The target is adenylate kinase from Actinacidiphila oryziradicis.

Target sequence: MPSLSPRVLVAGSSDAERGARADRLARFFRVPHLSVCEVIRDHAAPSAKDAPVLRVVAARLVDSPGYVIDAAPRTLAEAAAVDGLLASLAVPADLVVHLRSDEPPGVVIGYYQARGTLAQFLPGTDDEAIVASVKRALLNRKARAVHP

Starting minibinder: SNIDFEKLKKAKNAAEAYEILKESLGLSVKENVEIFESFVAETGGKPSIEALDGFLIIAMKLNQRASERGLTKEFKQAKSFIRKVLKKLEELQ

Co-folded model of the target and the binder:
């Protein structure tokens, strides 16, 4: 089977389960796993504090056609900044996998929903179901590339 | 559109470096690579980390512009530029 290079953000749950899920997805697809603990508000004009994060993300992704990033943007500005950074590397996300809780979704989840890239799953969902959704999102990107 | 290399050498962070460099976004990717290589030579092969961070931001913006405009040759050149800056950052760390 040809190598798949999906571009996935994993959001939700602030515990180790998000990181562990992201790691398993990244290992399945053979793409880098990045855990972004510091969220860049505006990649276009980073502060001195943000520059190390920018270097690491660019170094890991400049030659990687796919990835899995576990991130926890808390504001619309942070979510947009992550999206802008990925766009600047020409690897915008195919899918945002949201590991949802009982709490109502926040403004960040609404942002991803409005962009049409969100897939939501209960925390106990098997990896296989998430993998299937990631594959569909990747096929949709490839179909759009043929018909731009 | 002459970049002030003396100011760039003294930039205290990536944001200052970017402000000094940002007018170069009006130039081609090739012209930006030439500016980068000239600056590296001007510093004796040891540019500051802050200046390199500024060039990284420029390279990424040029890459995004080329991608958005469907300019395949410019896109490949901008990715190569990102790699050059990252390589220099790695060498100096």
């Amino acid at each position: 089977m040809p190598s798949l290079s999906p571009r996935v953000l994993v959001a939700g749950s602030s515990d180790a389960e998000r990181g562990a899920r992201a790691d398993r997805l990244a290992r399945f697809f053979r793409v880098p796993h990045l855990s972004v603990c510091e969220v860049i508000r505006d990649h276009a004009a980073p502060s001195a504090k943000d520059a190390p994060v920018l270097r690491v993300v660019a170094a890991r992704l400049v030659d990687s056609p796919g990835y899995v990033i576990d991130a926890a943007p808390r504001t619309l500005a942070e979510a947009a900044a992550v999206d802008g950074l990925l766009a600047s590397l020409a690897v915008p996300a195919d899918l945002v996998v949201h590991l949802r809780s009982d709490e109502p979704p926040g403004v960040v989840i609404g942002y991803y929903q409005a962009r049409g890239t969100l897939a939501q799953f209960l925390p106990g969902t098997d990896d296989e179901a998430i993998v299937a959704s990631v594959k569909r999102a990747l096929l949709n990107r490839k179909a759009r590339a043929v018909h731009p | 559109s002459n970049i002030d290399f003396e100011k760039l050498k003294k930039a205290k962070n990536a944001a200052e470096a970017y402000e000094i460099l940002k007018e170069s976004l009006g130039l081609s990717v090739k012209e930006n690579v030439e500016i980068f290589e000239s600056f590296v030579a001007e510093t004796g092969g040891k540019p500051s980390i802050e200046a390199l961070d500024g060039f990284l931001i420029i390279a990424m913006k040029l890459n995004q512009r080329a991608s958005e405009r469907g300019l395949t040759k410019e896109f490949k050149q901008a990715k190569s530029f990102i790699r050059k800056v990252l390589k220099k950052l790695e060498e100096l760390q």

Every structure and binding outcome here comes from computer prediction, not from measurement.

What do I57F, N63V and K79M do to the starting binder?

Result: Predicted binding is much weaker, with no reliable placement on the target. Ile57 originally packs against target Pro46, while Asn63 and Lys79 hydrogen-bond to the backbone of target Ser88 and Val62. Valine and methionine side chains cannot make such bonds, and phenylalanine adds bulk, so any of the three may contribute. The start remains the working design.

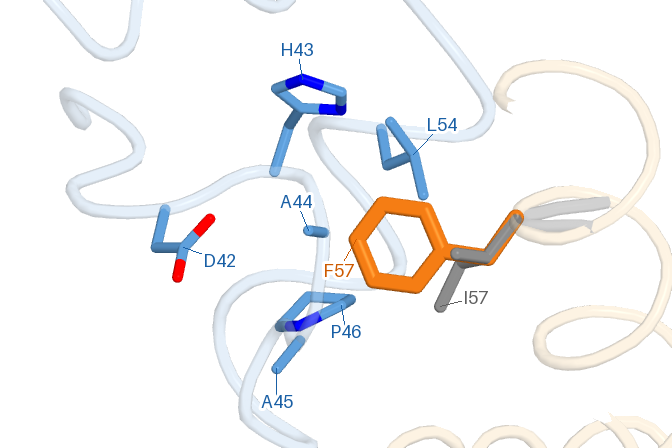
I57F overlaid on the earlier pose near target Pro46 and Leu54, with the old side chain gray, the new one orange and target residues blue. These views use one predicted model apiece and draw its polar contacts as dashes; the text counts only contacts that most of the models share.

What about I57L alone?

Result: Predicted binding is about the same. Leucine keeps the contact with target Pro46 and also reaches target Leu54. This spot in the binder's fourth helix seems to accept either aliphatic shape, and the working design keeps isoleucine.

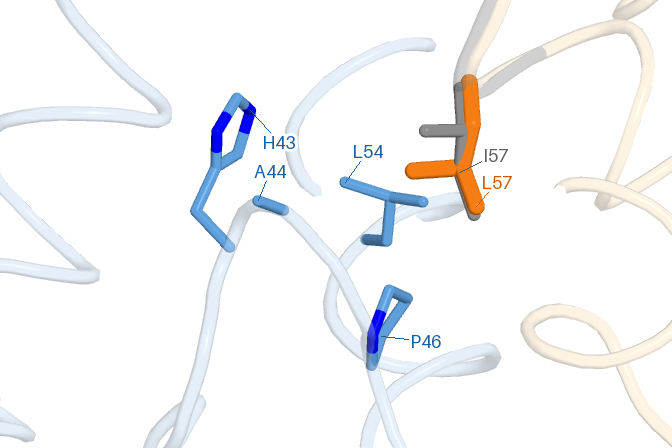
I57L beside target Pro46 and Leu54.

How does the binder respond to A14V, E23P and M60L?

Result: Predicted binding is stronger, and this becomes the working design. In the second helix, Ala14 only grazes target Pro46 and Ala51, whereas the larger valine rests against target Ser47. Position 23 has no lasting target contact either way. Leu60 keeps methionine's packing on target Ser88 and Leu89 but gives up target Leu54, which binder Ile57 picks up. Binder Leu56 and Lys61 lose their packing on target Ala58 and Ala44, respectively. This step alone cannot apportion the credit.

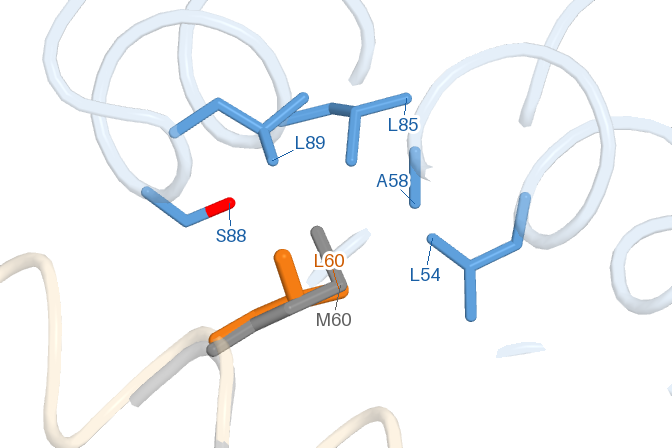
M60L among target Leu54, Ser88 and Leu89.

What follows from Y18V, K61H and R83Y?

Result: The model predicts far weaker binding and finds no dependable pose. Binder Tyr18 and Lys61 only brush the target around Ala44, but Arg83, in the fifth helix, forms a salt bridge with target Asp63. Tyrosine cannot supply that positive charge, a plausible but unisolated cause.

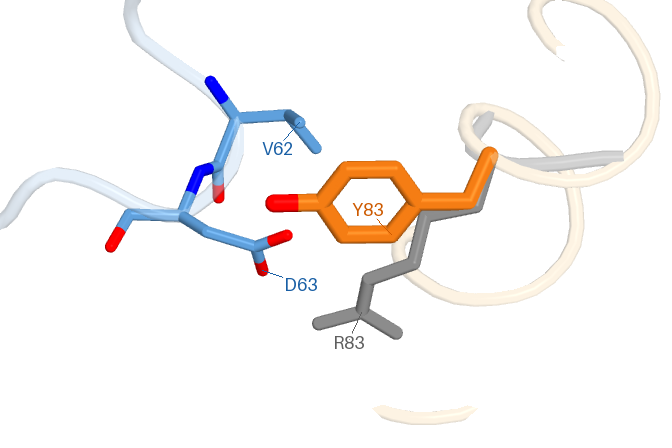
R83Y overlaid on the earlier pose, by target Val62 and Asp63.

How do Y18F, L86M and Q93H fare?

Result: Predicted binding is much weaker, and the binder's position is uncertain. Tyr18 and Gln93 make only glancing contacts, while Leu86 lies against target Ala58 and Ala59. A longer, more flexible methionine may fit those small residues less well, though the other changes could matter too.

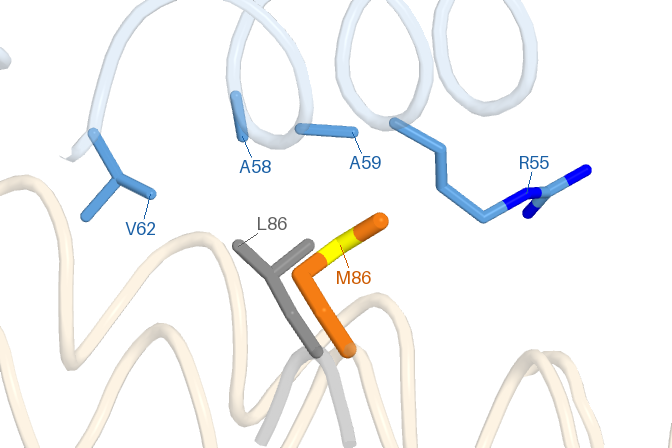
L86M near target Ala58 and Ala59.

What happens with F75Q, I82L and L86V?

Result: Again, predicted binding is far weaker, without a trustworthy pose. In the working design, Phe75 covers target Ala90, Ile82 meets target Val62, and Leu86 meets target Ala58 and Ala59. Making one polar, reshaping another and shortening the third probably disrupts this hydrophobic face of the fifth helix.

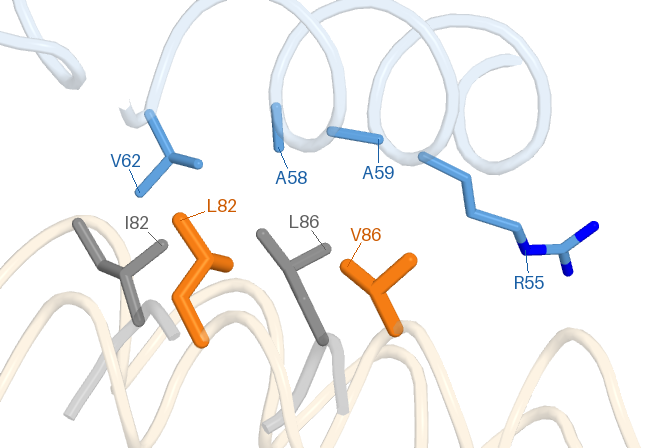
L86V and I82L opposite target Ala58, Ala59 and Val62.

What does L60M, a return to the starting residue, do by itself?

Result: Predicted binding is weaker, so Leu60 stays. Both side chains pack on target Ser88 and Leu89, and binder Asp53 even gains packing on target Arg55, so the contacts do not explain the decline. Leucine's branched, less flexible shape may suit the site better.

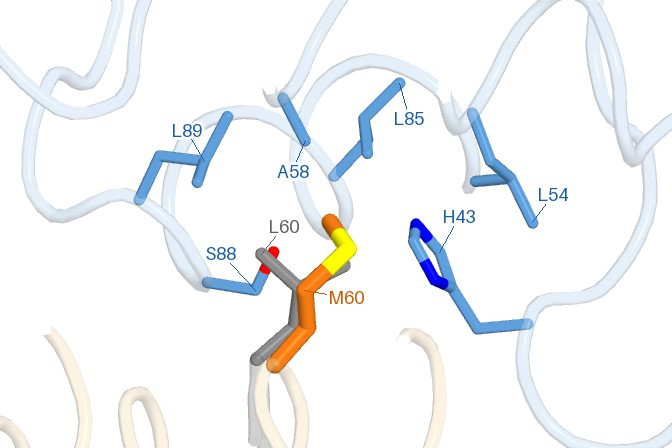
L60M next to target Leu54, Ser88 and Leu89.

Where do I49K, Q64E and L89I lead?

Result: They give much weaker predicted binding and no settled pose. Binder Ile49 grazes target Arg55 and binder Leu89 packs against it, so a lysine at 49 could bring like charges together. Q64E also puts a charge where neutral glutamine lies on target Ala87 and Ser88. The step does not separate these effects.

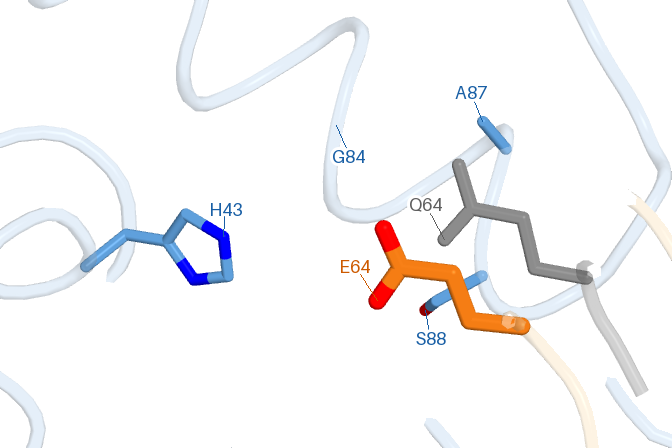
Q64E near target Ala87 and Ser88.

What is the effect of D53L?

Result: Predicted binding becomes far weaker, and the binder cannot be placed reliably. Asp53, in the fourth helix, packs on target Ala51 and forms a salt bridge with target Arg55. Leucine offers the arginine no opposite charge, which likely accounts for the loss.

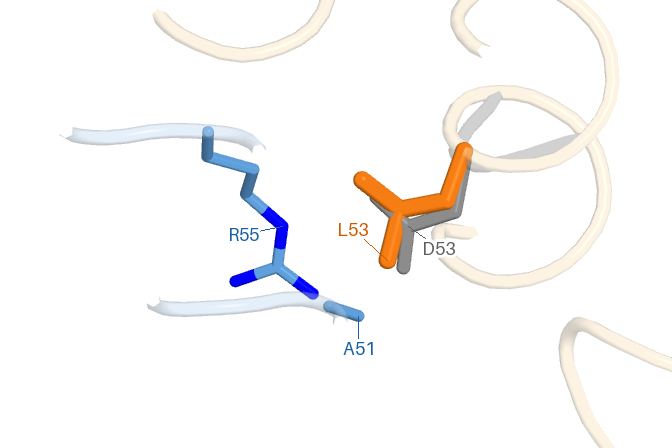
D53L overlaid on the earlier pose, with target Ala51 and Arg55.

And L60Q?

Result: Much weaker binding is predicted, with no clear pose. Leu60 sits against target Ser88 and Leu89. Glutamine's amide needs hydrogen-bond partners, and this largely nonpolar patch probably offers too few.

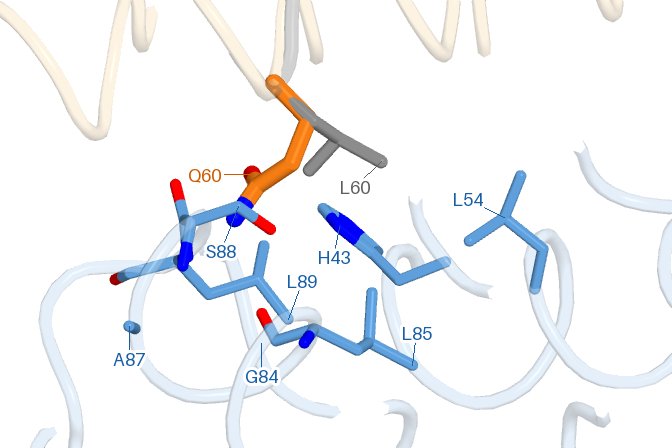
L60Q overlaid on the earlier pose, near target Ser88 and Leu89.

What comes of L60M with K61E and S67A?

Result: Predicted binding is far weaker, and no convincing pose emerges. Methionine at 60 is already unfavorable alone. K61E reverses a charge at the edge of target His43 and Ala44, and S67A removes a hydroxyl where serine brushes target Ala90. Their separate shares are unknown.

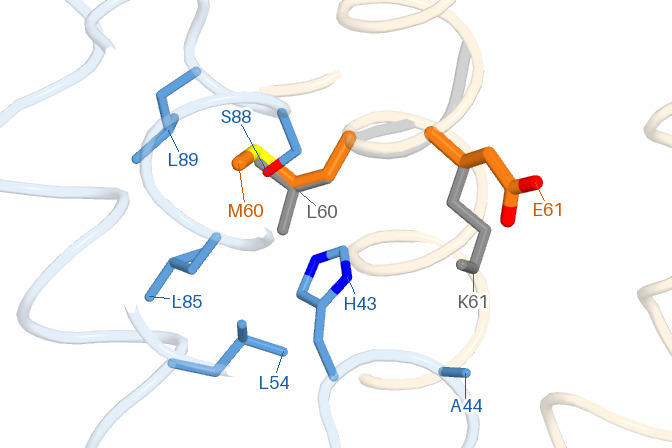
L60M and K61E overlaid on the earlier pose, near target His43, Ala44, Ser88 and Leu89.

How does L60M behave alongside A15G and A78S?

Result: Predicted binding is much weaker, and the binder shifts. Met60 trades target Ser88 for target Ala58 and Leu61, keeping target Leu89. Binder Asn63 loses its hydrogen bond to target Ser88, and binder Gln64 slides from target Ala87 and Ser88 to Ala90. New packing by binder Asp53 and Leu56 evidently does not compensate. Gly15 loses alanine's light touch on target Pro46, and position 78 has no stable contact either way. Both replacements favor helices less than alanine does, which might loosen the fold.

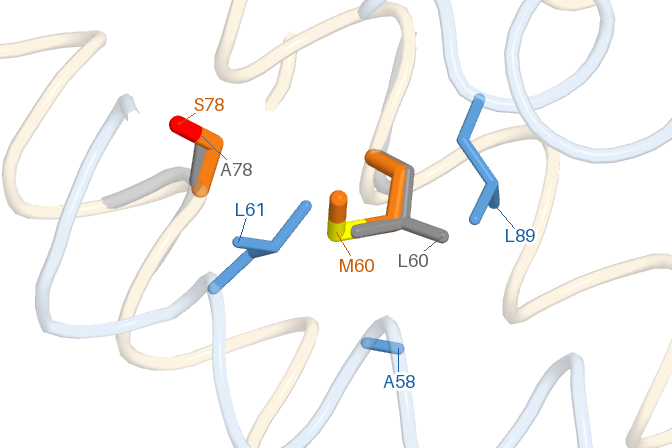
L60M and A78S, with the old binder overlaid on the new pose and target Ala58, Leu61 and Leu89 drawn.

What does K79Q do?

Result: Predicted binding is far weaker. Like lysine, glutamine packs on target Val62 and hydrogen-bonds to its backbone, so the contacts give no explanation. Lysine's charge or longer reach may matter.

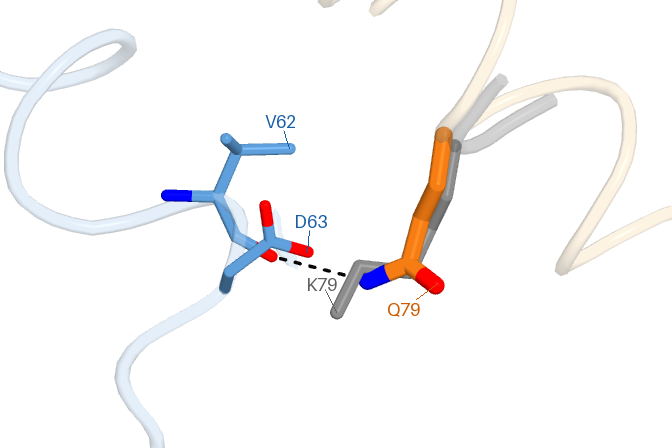
K79Q beside target Val62 and Asp63.

How does N13D play out?

Result: Binding is predicted to be stronger, and the change joins the working design. In this binder loop, asparagine has no persistent target contact, and aspartate just grazes target Ala48. Elsewhere, binder Arg83 adds packing on target Asp63. The benefit may be indirect, since an aspartate just before a helix can stabilize its first turn.

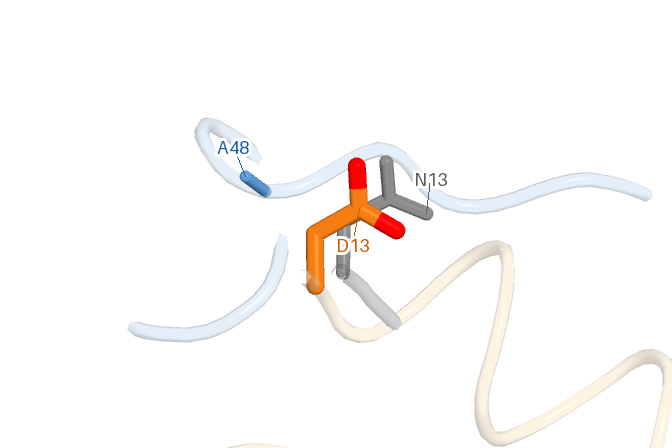
N13D near target Ala48.

What about L60I, K79P and I82F together?

Result: The combination gives much weaker predicted binding and no reliable pose. Proline cannot replace Lys79's hydrogen bond to target Val62 and may kink the fifth helix. Phenylalanine could crowd the same valine, where Ile82 packs, and isoleucine moves the branch point of the side chain facing target Ser88 and Leu89. None is isolated here.

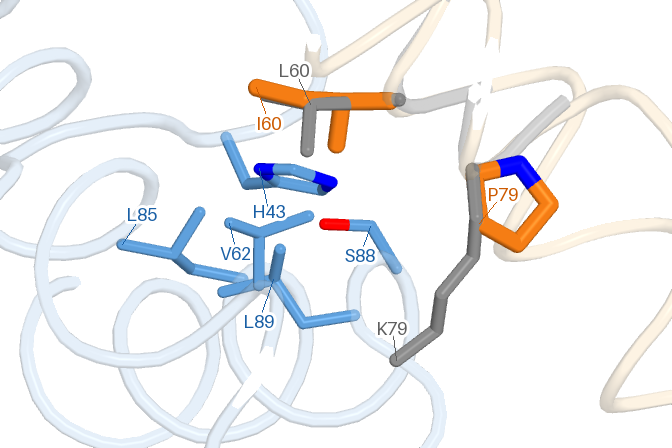
L60I and K79P overlaid on the earlier pose, near target Val62, Ser88 and Leu89.

What happens with D53N?

Result: Predicted binding is far weaker. Asparagine keeps the packing on target Ala51, and binder Leu60 gains a contact with target Leu54, but the salt bridge to target Arg55 disappears. Because the two side chains are nearly the same shape, this points to charge as the key property.

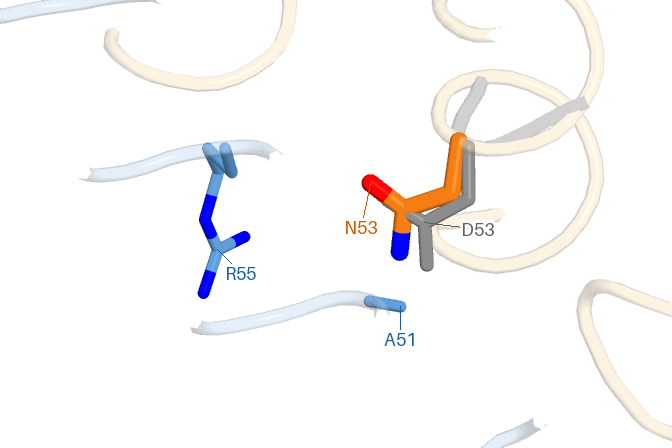
D53N with target Ala51 and Arg55.

And D53S?

Result: Predicted binding is much weaker here too, with the pose left uncertain. Serine is short and neutral, so it cannot make aspartate's salt bridge to target Arg55. Leucine, asparagine and serine all lack the negative charge, which fits their shared outcome.

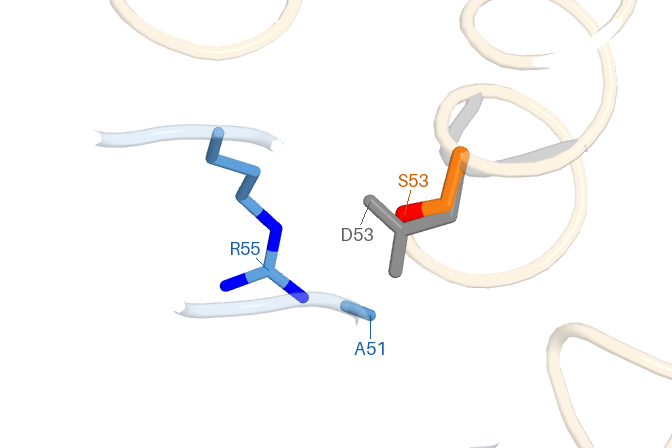
D53S overlaid on the earlier pose, by target Ala51 and Arg55.

What do S67A, F75L and L89I bring?

Result: Stronger binding is predicted, and all three enter the working design. Ala67 packs on target Ala90, which serine only brushed, while the smaller Leu75 retreats to a light touch on it. Binder Ile89 keeps leucine's contact with target Arg55, and binder Ile49 now packs there too. No single change can be credited, but S67A and L89I both appeared in earlier, unfavorable combinations, so a poor group result does not rule out each member.

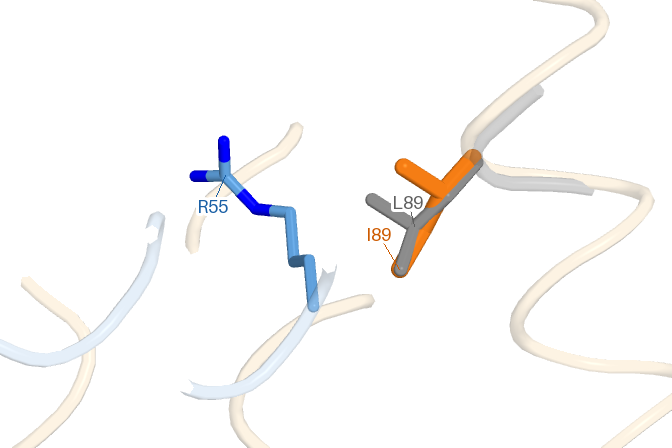
L89I against target Arg55.

This working design is the best overall, with a confidently modelled interface and much stronger predicted binding than the start. It carries N13D, A14V, E23P, M60L, S67A, F75L and L89I.

Final sequence: SNIDFEKLKKAKDVAEAYEILKPSLGLSVKENVEIFESFVAETGGKPSIEALDGFLIIALKLNQRAAERGLTKELKQAKSFIRKVLKKIEELQ

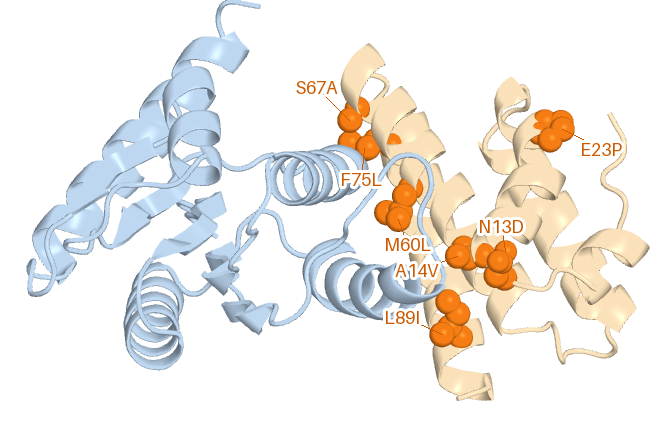
The final complex, with the target pale blue, the binder pale orange and the side chains that differ from the start as orange spheres.

The predictions favor a binder that presents two helices of mostly aliphatic side chains, secured by a few charged and polar ones. The best-supported choices are Asp53, which pairs with target Arg55; Leu60, which packs on target Leu54, Ser88 and Leu89; and Lys79, which hydrogen-bonds to the backbone of target Val62 and Leu89. Position 57 takes isoleucine or leucine against target Pro46 and Leu54.

Other preferences rest on modelled contacts and combined changes. Binder Arg83 pairs with target Asp63, Asn63 bonds to the backbone of target Ser88, and neutral Gln64 lies over target Ala87 and Ser88. Binder Ile49, Leu56 and Ile89 pack around target Arg55, Ile82 on target Val62, Leu86 on target Ala58 and Ala59, Ala67 on target Ala90, and Val14 on target Ser47. At the rim, aspartate is favored over asparagine at binder position 13.

The predictions argue against neutralizing binder position 53, putting glutamine or methionine at 60, and replacing Lys79, even with a residue that appears to keep its contacts.